# Antibody Fv changes against a sialate O-acetylesterase domain-containing protein

The target is a sialate O-acetylesterase domain-containing protein from the PVC group.

Target sequence: MMARFQIALKALELGGHTPVVRGLLWMQGEQDSKRQESAASYAANLKYLRDRVVSDLGLQELPLVFGQVLPYSEAKPRFVARDVIRAQMAAADQGSGAPESIKRARMVSTDGFGLHADTVHYNADGQWQLGVSMACAMQELRQMKR

Starting Fv, numbered sequentially along each chain: VH: QVQLQQPGTDLVKPGASVKLSCKASGYFSISYYAHWVKQRPGQGLEWIGNIKPFNGYINQNEKFKNKATLTVDKSSSTAYMHLSSLTSEDSAVYYCAIGLPLAQYWGQGTTLTVSS VL: DIVMTQSQKFMSTSVGDRVSVTCKASQNVGNAVAWYQQKPGQSPKALIYSASNRLSGVPDRFTGSGSGTDFTLTISDVQSEDLTEYFCEQNLNNLSTFGGGTKLEIK

Here is the predicted structure of the unmutated complex.
Amino acid sequence: MMARFQIALKALELGGHTPVVRGLLWMQGEQDSKRQESAASYAANLKYLRDRVVSDLGLQELPLVFGQVLPYSEAKPRFVARDVIRAQMAAADQGSGAPESIKRARMVSTDGFGLHADTVHYNADGQWQLGVSMACAMQELRQMKR
Amino acid sequence: QVQLQQPGTDLVKPGASVKLSCKASGYFSISYYAHWVKQRPGQGLEWIGNIKPFNGYINQNEKFKNKATLTVDKSSSTAYMHLSSLTSEDSAVYYCAIGLPLAQYWGQGTTLTVSS
Amino acid sequence: DIVMTQSQKFMSTSVGDRVSVTCKASQNVGNAVAWYQQKPGQSPKALIYSASNRLSGVPDRFTGSGSGTDFTLTISDVQSEDLTEYFCEQNLNNLSTFGGGTKLEIK
Repeated sequence: MMARFQIALKALELGGHTPVVRGLLWMQGEQDSKRQESAASYAANLKYLRDRVVSDLGLQELPLVFGQVLPYSEAKPRFVARDVIRAQMAAADQGSGAPESIKRARMVSTDGFGLHADTVHYNADGQWQLGVSMACAMQELRQMKR
Repeated sequence: QVQLQQPGTDLVKPGASVKLSCKASGYFSISYYAHWVKQRPGQGLEWIGNIKPFNGYINQNEKFKNKATLTVDKSSSTAYMHLSSLTSEDSAVYYCAIGLPLAQYWGQGTTLTVSS
Repeated sequence: DIVMTQSQKFMSTSVGDRVSVTCKASQNVGNAVAWYQQKPGQSPKALIYSASNRLSGVPDRFTGSGSGTDFTLTISDVQSEDLTEYFCEQNLNNLSTFGGGTKLEIK
């Protein structure tokens, strides 16, 4: 992922542009909901991910917006640590009041977003809601002083 | 810091309706849930429901589905709870709270008195 | 509906003691339990989330434990300001239920 991103940044520079990395959008965690240990450490792992991107790109800061995985569903019963990871994702939000909170990070709740009949994949309305919600959250983080 | 402003008291007659308000200020996200909690004098806490301001998504205690209606006005950062067909059983302090979904920031509560 | 039962309405204790407040869920809620403190005339204050995780600023004498159906809030070295009321709450799948509360009183 990072190597391809750095190649793209270099191509923009060679084309006469000055690229600026303004934020990180993250929508992952379904695999972590399958294991108790991965779910329980998710906030720490998410902070490490952002710190690594900051270091690899030489940034001063990087606002992070990330989506919460869906609640438990009978269509996906083997995601046994889902309540644990959802709580960890909420704790990672900068306004959570938890020790795991991450500065300049905002969780997006996806509860109630439109889903396909499989109850696992967002439908067109759900994908729009996700995009709008992530944009609003990023705007909130950018309006707050670093 | 998030602050929640609720009117301190309201006095209403039996059979009437009331709309309680909870105005948020400070740093918060429209993805936070706004919760409503009832507490009768000398009694415990009773969760009524919550609403997510972004899309109006509601989770509600079935006990209150015919009593309380939850709404939000995103432009004013204000959550509302409409209580209908008031009786003396509805006399209580009503708290609003917000969080993800842990109710972490609380208002000071509105004391509702239903009296003839 | 998930019922949360705090079987002791009142508990007597002394400053410096160790006291445990219990809460029982009517069905398995995993670790989706929070604990709240409420002083007279005040709004509730969250202490513990996910059964055992302290919120920032909560003294480490407060310890949450349990999973599934049986949960405990333990206060070691009780201070005078701790002699107030405590509520458990399950919040599995964004549906919340409070326990009936337990009030700690001076012996």

All structures and binding effects here are computed estimates that only experiments could confirm.

## Trial 1: heavy-chain L100F

Heavy-chain L100F is predicted to make a looser binder than the starting design. In CDR-H3, leucine rests against target Asp93 and Met107, whereas phenylalanine lies against target Gln68 and Ala90. Heavy-chain Ser31 gains hydrogen bonds to the target backbone, but heavy-chain Tyr32 loses its bonds to target Asp93 and Arg106. The larger ring may fit poorly in these surroundings. The starting design remains the running best.

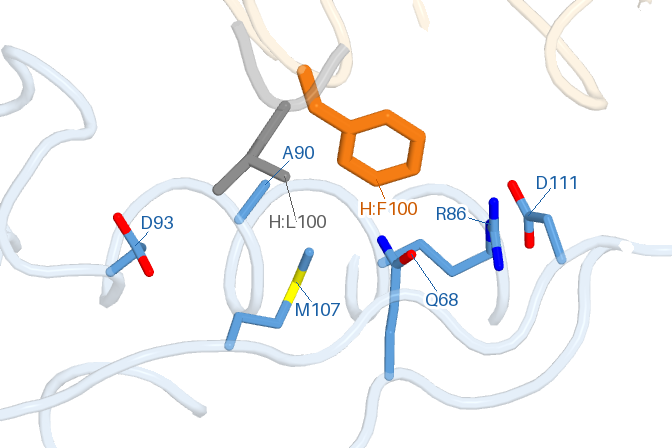
Heavy-chain L100F, with the old side chain gray, the new one orange and target residues, including Gln68, Ala90, Asp93 and Met107, blue. Here and below, any dashes link polar atoms that lie close in one sampled model; the text follows the consensus of the predictions, so the two can differ.

## Trial 2: heavy-chain S29H

The model says heavy-chain S29H leaves the interface about as strong as before. Both side chains at this CDR-H1 position touch target Arg106, but histidine hydrogen-bonds to it and gives up serine's bond to target Glu140. Heavy-chain Ser31 gains contacts while heavy-chain Tyr32 loses hydrogen bonds, so the effects may cancel. The change is not kept.

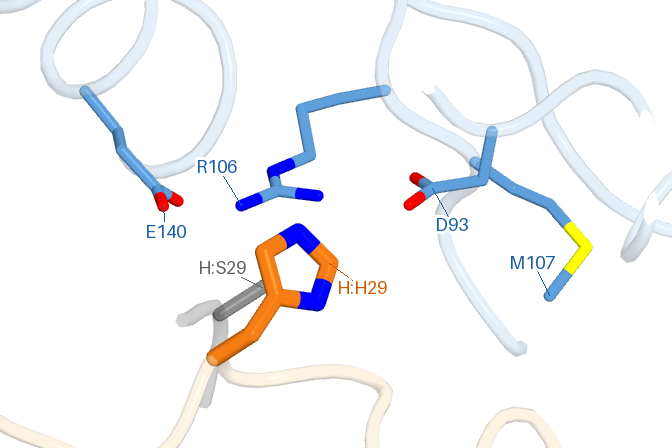
Heavy-chain S29H with target Asp93, Arg106, Met107 and Glu140.

## Trial 3: light-chain L55P

Here's what light-chain L55P does to this binder: it lowers predicted affinity. The CDR-L2 leucine sits against target Ala98, while proline makes no lasting contact. Light-chain Tyr49 gains a bond to the backbone of that alanine, but heavy-chain Ser29 and Tyr32 lose their hydrogen bonds to the target. Proline probably lacks the necessary reach, and leucine stays.

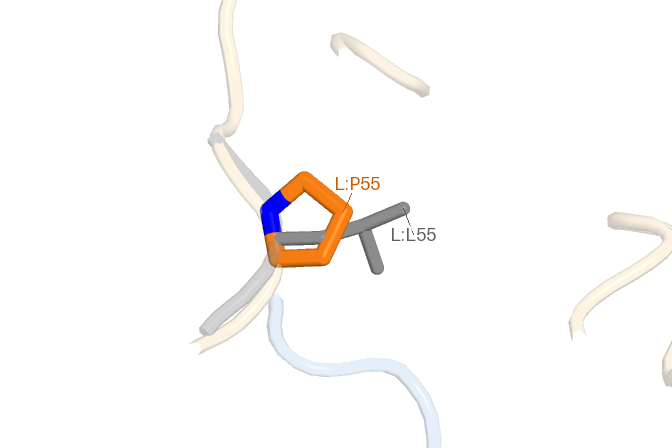
Light-chain L55P, with the old binder laid onto the new pose and no target residue near enough to draw.

## Trial 4: light-chain G30R

Light-chain G30R is expected to make the binder tighter than the running best. Glycine offers the target no steady contact from CDR-L1, whereas arginine reaches target Asp83 on a helix. A long, positive side chain beside a carboxylate plausibly explains the gain. Elsewhere, heavy-chain Ser31 gains a bond to the backbone of target Met107, and heavy-chain Ser29 loses its bond to target Glu140. G30R is carried forward.

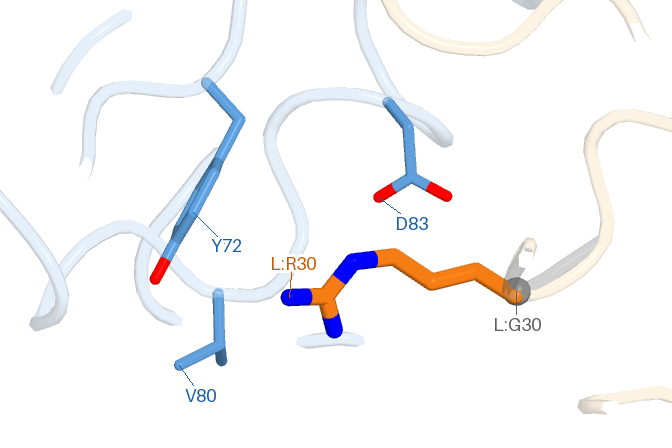
Light-chain G30R with target Tyr72, Val80 and Asp83.

## Trial 5: light-chain R30Y

In the model, light-chain R30Y weakens the interface. Tyrosine leans on target Val80 and gives up arginine's contact with target Asp83. Heavy-chain Pro101 also meets target Ala90, while heavy-chain Leu100 leaves target Asp93. The result suggests that charge pairing is worth more here than aromatic surface. Arginine stays.

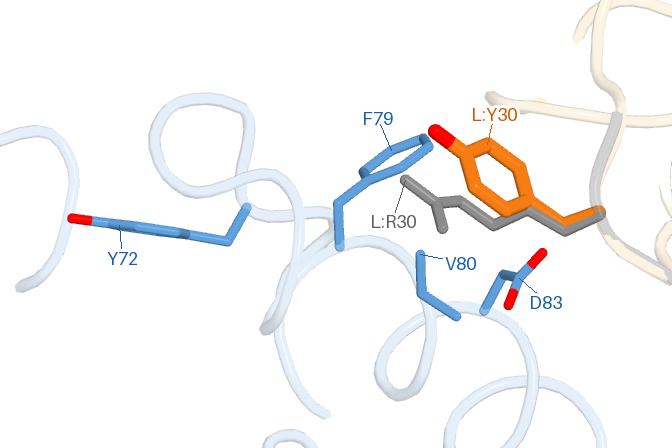
Light-chain R30Y with target Tyr72, Phe79, Val80 and Asp83.

## Trial 6: heavy-chain S31Y

Heavy-chain S31Y sharply lowers predicted affinity. In the running best, this CDR-H1 serine nestles against target Val108 and hydrogen-bonds to the backbone of target Met107. The variant cannot be placed reliably on the target, so its contacts are unknown. A bulky ring may not fit so close to the target strand. Serine is retained.

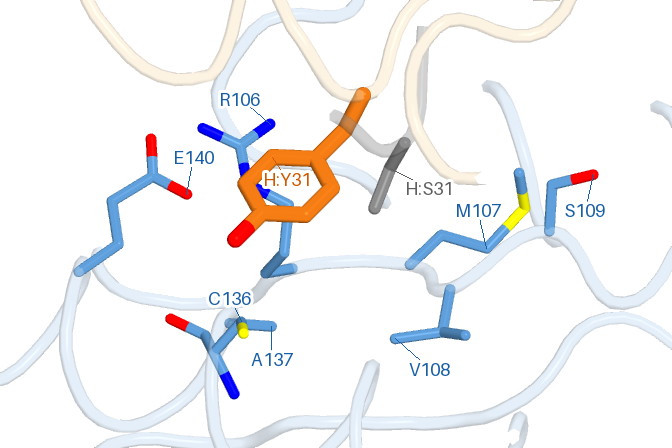
Heavy-chain S31Y laid onto the earlier design's pose, with target Met107, Val108 and Ser109.

## Trial 7: heavy-chain Y57S

Heavy-chain Y57S is predicted to give a far looser binder than the running best. The CDR-H2 tyrosine covers target Asp111 and Gly112, and the serine variant has no dependable binding geometry. Glycine leaves a loop's backbone accessible to a flat ring, and serine is probably too small to replace that packing. Tyrosine stays.

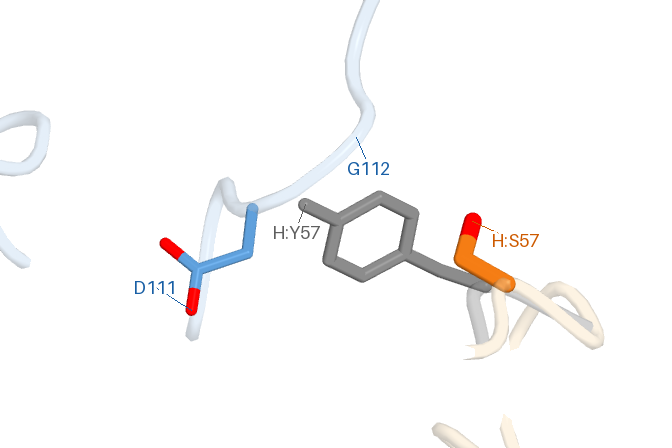
Heavy-chain Y57S laid onto the earlier design's pose, with target Asp111 and Gly112.

## Trial 8: heavy-chain S31R and light-chain N53D

The model says heavy-chain S31R with light-chain N53D greatly weakens the interface. The pose becomes uncertain, leaving only the old contacts as a guide. Arginine may crowd target Met107 and Val108, where serine fits. In CDR-L2, light-chain Asn53 only grazes target Glu140's distant neighbour in charge, Glu100, which an aspartate could repel. Neither change can be blamed separately, and both are dropped.

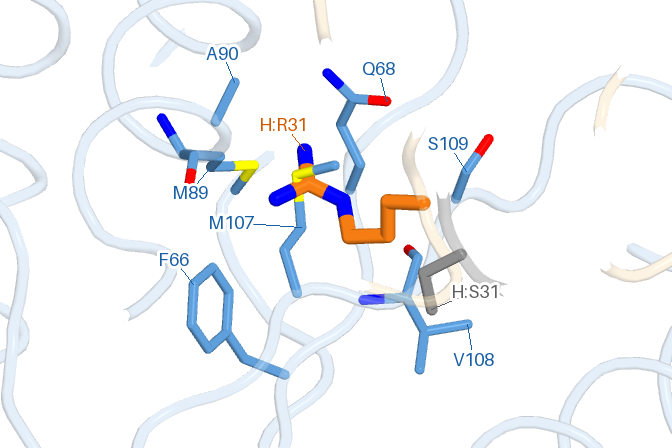
Heavy-chain S31R laid onto the earlier design's pose, with target Gln68, Met107, Val108 and Ser109.

## Trial 9: heavy-chain S31T

Here's what heavy-chain S31T does: it lowers computed affinity by a wide margin. Threonine still touches target Val108 but lacks the bond to the backbone of target Met107. Heavy-chain Tyr27 also leaves target Arg106, and heavy-chain Gln104 loses its bond to the backbone of target Ser96. Every replacement tried here is larger than serine, suggesting that even an extra methyl group is hard to accommodate. Serine stays.

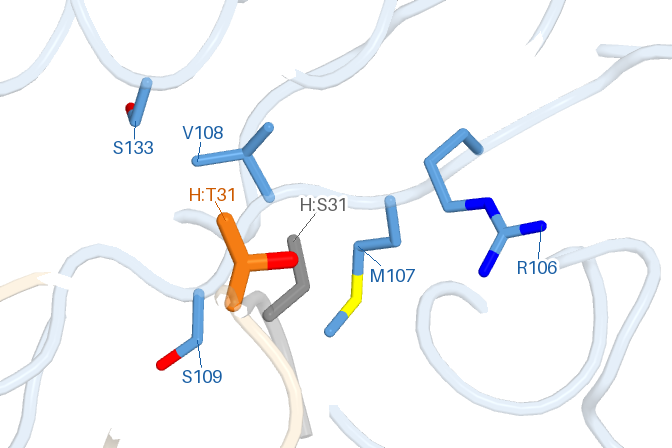
Heavy-chain S31T with target Arg106, Met107, Val108 and Ser109.

## Trial 10: heavy-chain K52R and light-chain L92E

Together, heavy-chain K52R and light-chain L92E are expected to make the binder much looser. The CDR-H2 lysine hydrogen-bonds to the side chain of target Ser109 and the backbones of target Ser109 and Asp111. The CDR-L3 leucine just brushes target Asp83. No trustworthy pose emerges for the variant. Arginine may not match lysine's bonding geometry, and glutamate may repel the aspartate, but the trial does not separate these effects. Neither change is kept.

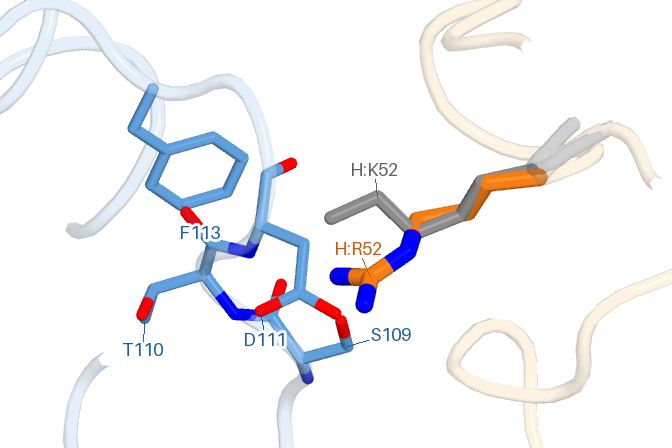
Heavy-chain K52R laid onto the earlier design's pose, with target Ser109, Thr110, Asp111 and Phe113.

## Trial 11: light-chain L55I

According to the model, light-chain L55I weakens the interface. Isoleucine loses leucine's packing against target Ala98 and only skims target Gly97 and Pro99. As with proline, hydrophobicity seems insufficient without leucine's shape. The running best is unchanged.

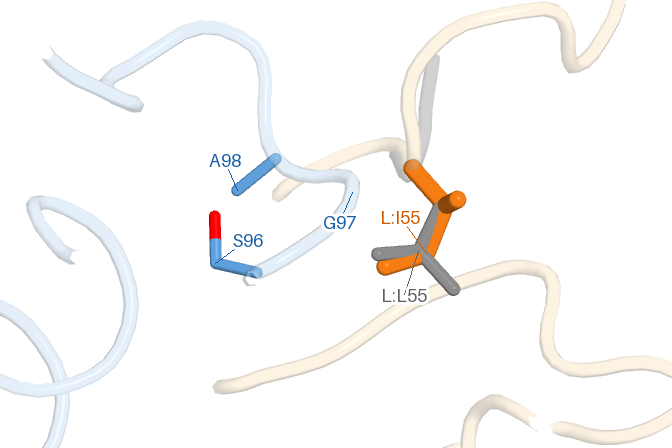
Light-chain L55I with target Ser96, Gly97 and Ala98.

## Trial 12: heavy-chain I30H

Heavy-chain I30H raises predicted affinity. From CDR-H1, isoleucine touches only target Cys136. Histidine lies along the same target helix, against Ser133, Cys136, Ala137 and Glu140, and hydrogen-bonds to Ser133 and Glu140. A ring that both packs and bonds appears to suit this partly polar face.

Heavy-chain Tyr27 loses contact with target Arg106, and heavy-chain Ser31 loses its bond to target Met107, so those losses alone probably do not explain the S31T result. I30H joins G30R in the running best.

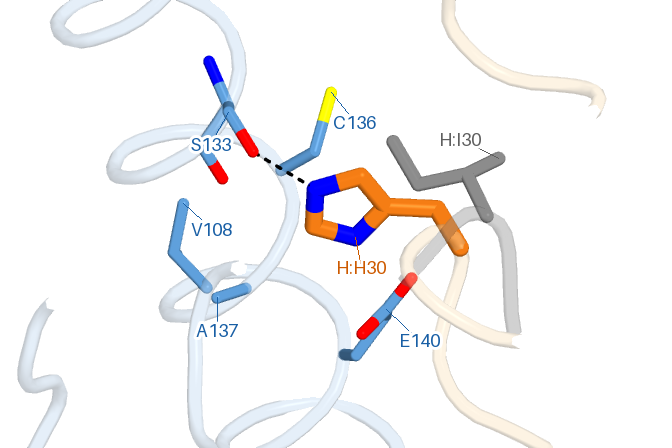
Heavy-chain I30H with target Ser133, Cys136, Ala137 and Glu140.

## Trial 13: heavy-chain L100F and P101Q

Heavy-chain L100F with P101Q is predicted to make a tighter binder than the running best. In CDR-H3, leucine by now touches only target Asp93, while phenylalanine spans target Ala90, Asp93 and Met107. Proline has no stable contact, whereas glutamine hydrogen-bonds to target Gln68 and Asp111. Further bonds link heavy-chain Tyr27 to target Gln94, heavy-chain Tyr105 to target Gly95, and light-chain Asn94 to target Arg86.

Since L100F alone fares worse in the starting design, replacing proline may let the loop seat the ring. However, the background also differs and P101Q is not tested alone, so the credit belongs to the pair. Both are carried forward.

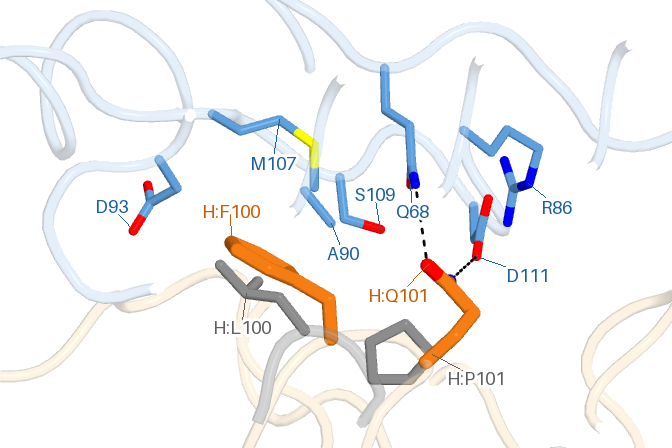
Heavy-chain L100F and P101Q with target Gln68, Ala90, Asp93, Met107 and Asp111.

## Trial 14: heavy-chain H30I

The model says heavy-chain H30I weakens the interface. The restored isoleucine touches only target Ser133, losing histidine's broader packing and its bonds to target Ser133 and Glu140. Heavy-chain Tyr27 and Gln104 also lose bonds to the target backbone. This reversal supports the value of a polar ring here, and histidine stays.

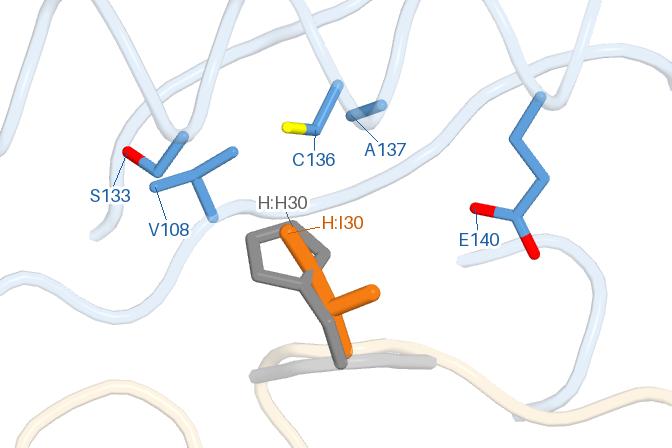
Heavy-chain H30I with target Ser133, Cys136, Ala137 and Glu140.

## Light-chain G30R with heavy-chain I30H, L100F and P101Q

The overall best design combines these four changes. It is predicted to bind far better than the start, with a confidently modelled interface.

Final Fv: VH: QVQLQQPGTDLVKPGASVKLSCKASGYFSHSYYAHWVKQRPGQGLEWIGNIKPFNGYINQNEKFKNKATLTVDKSSSTAYMHLSSLTSEDSAVYYCAIGFQLAQYWGQGTTLTVSS VL: DIVMTQSQKFMSTSVGDRVSVTCKASQNVRNAVAWYQQKPGQSPKALIYSASNRLSGVPDRFTGSGSGTDFTLTISDVQSEDLTEYFCEQNLNNLSTFGGGTKLEIK

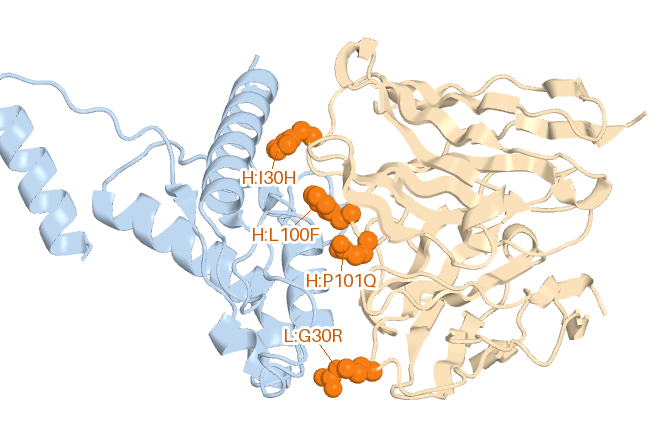
The final complex, with the target pale blue, the binder pale orange and side chains that differ from the start as orange spheres.

## What this target wants from a binder

Along the target's helices, the predictions favor a positive side chain at light-chain position 30, where arginine forms a salt bridge with target Asp83 in the final model, and a hydrogen-bonding histidine at heavy-chain position 30. In CDR-H3, they favor aromatic heavy-chain Phe100 paired with polar Gln101.

Against the target stretch from Val108 to Gly112, they favor keeping small heavy-chain Ser31, aromatic heavy-chain Tyr57 and, less certainly, the amine of heavy-chain Lys52. Light-chain Leu55 suits target Ala98. Heavy-chain Tyr33 and Phe54 and light-chain Tyr49 also contact the target in both the starting and final models, though no trial tests them.

The predictions argue against enlarging heavy-chain Ser31, shrinking heavy-chain Tyr57 or reshaping light-chain Leu55. Acidic side chains near target Asp83 or Glu100 also look best avoided, although that evidence comes only from paired changes.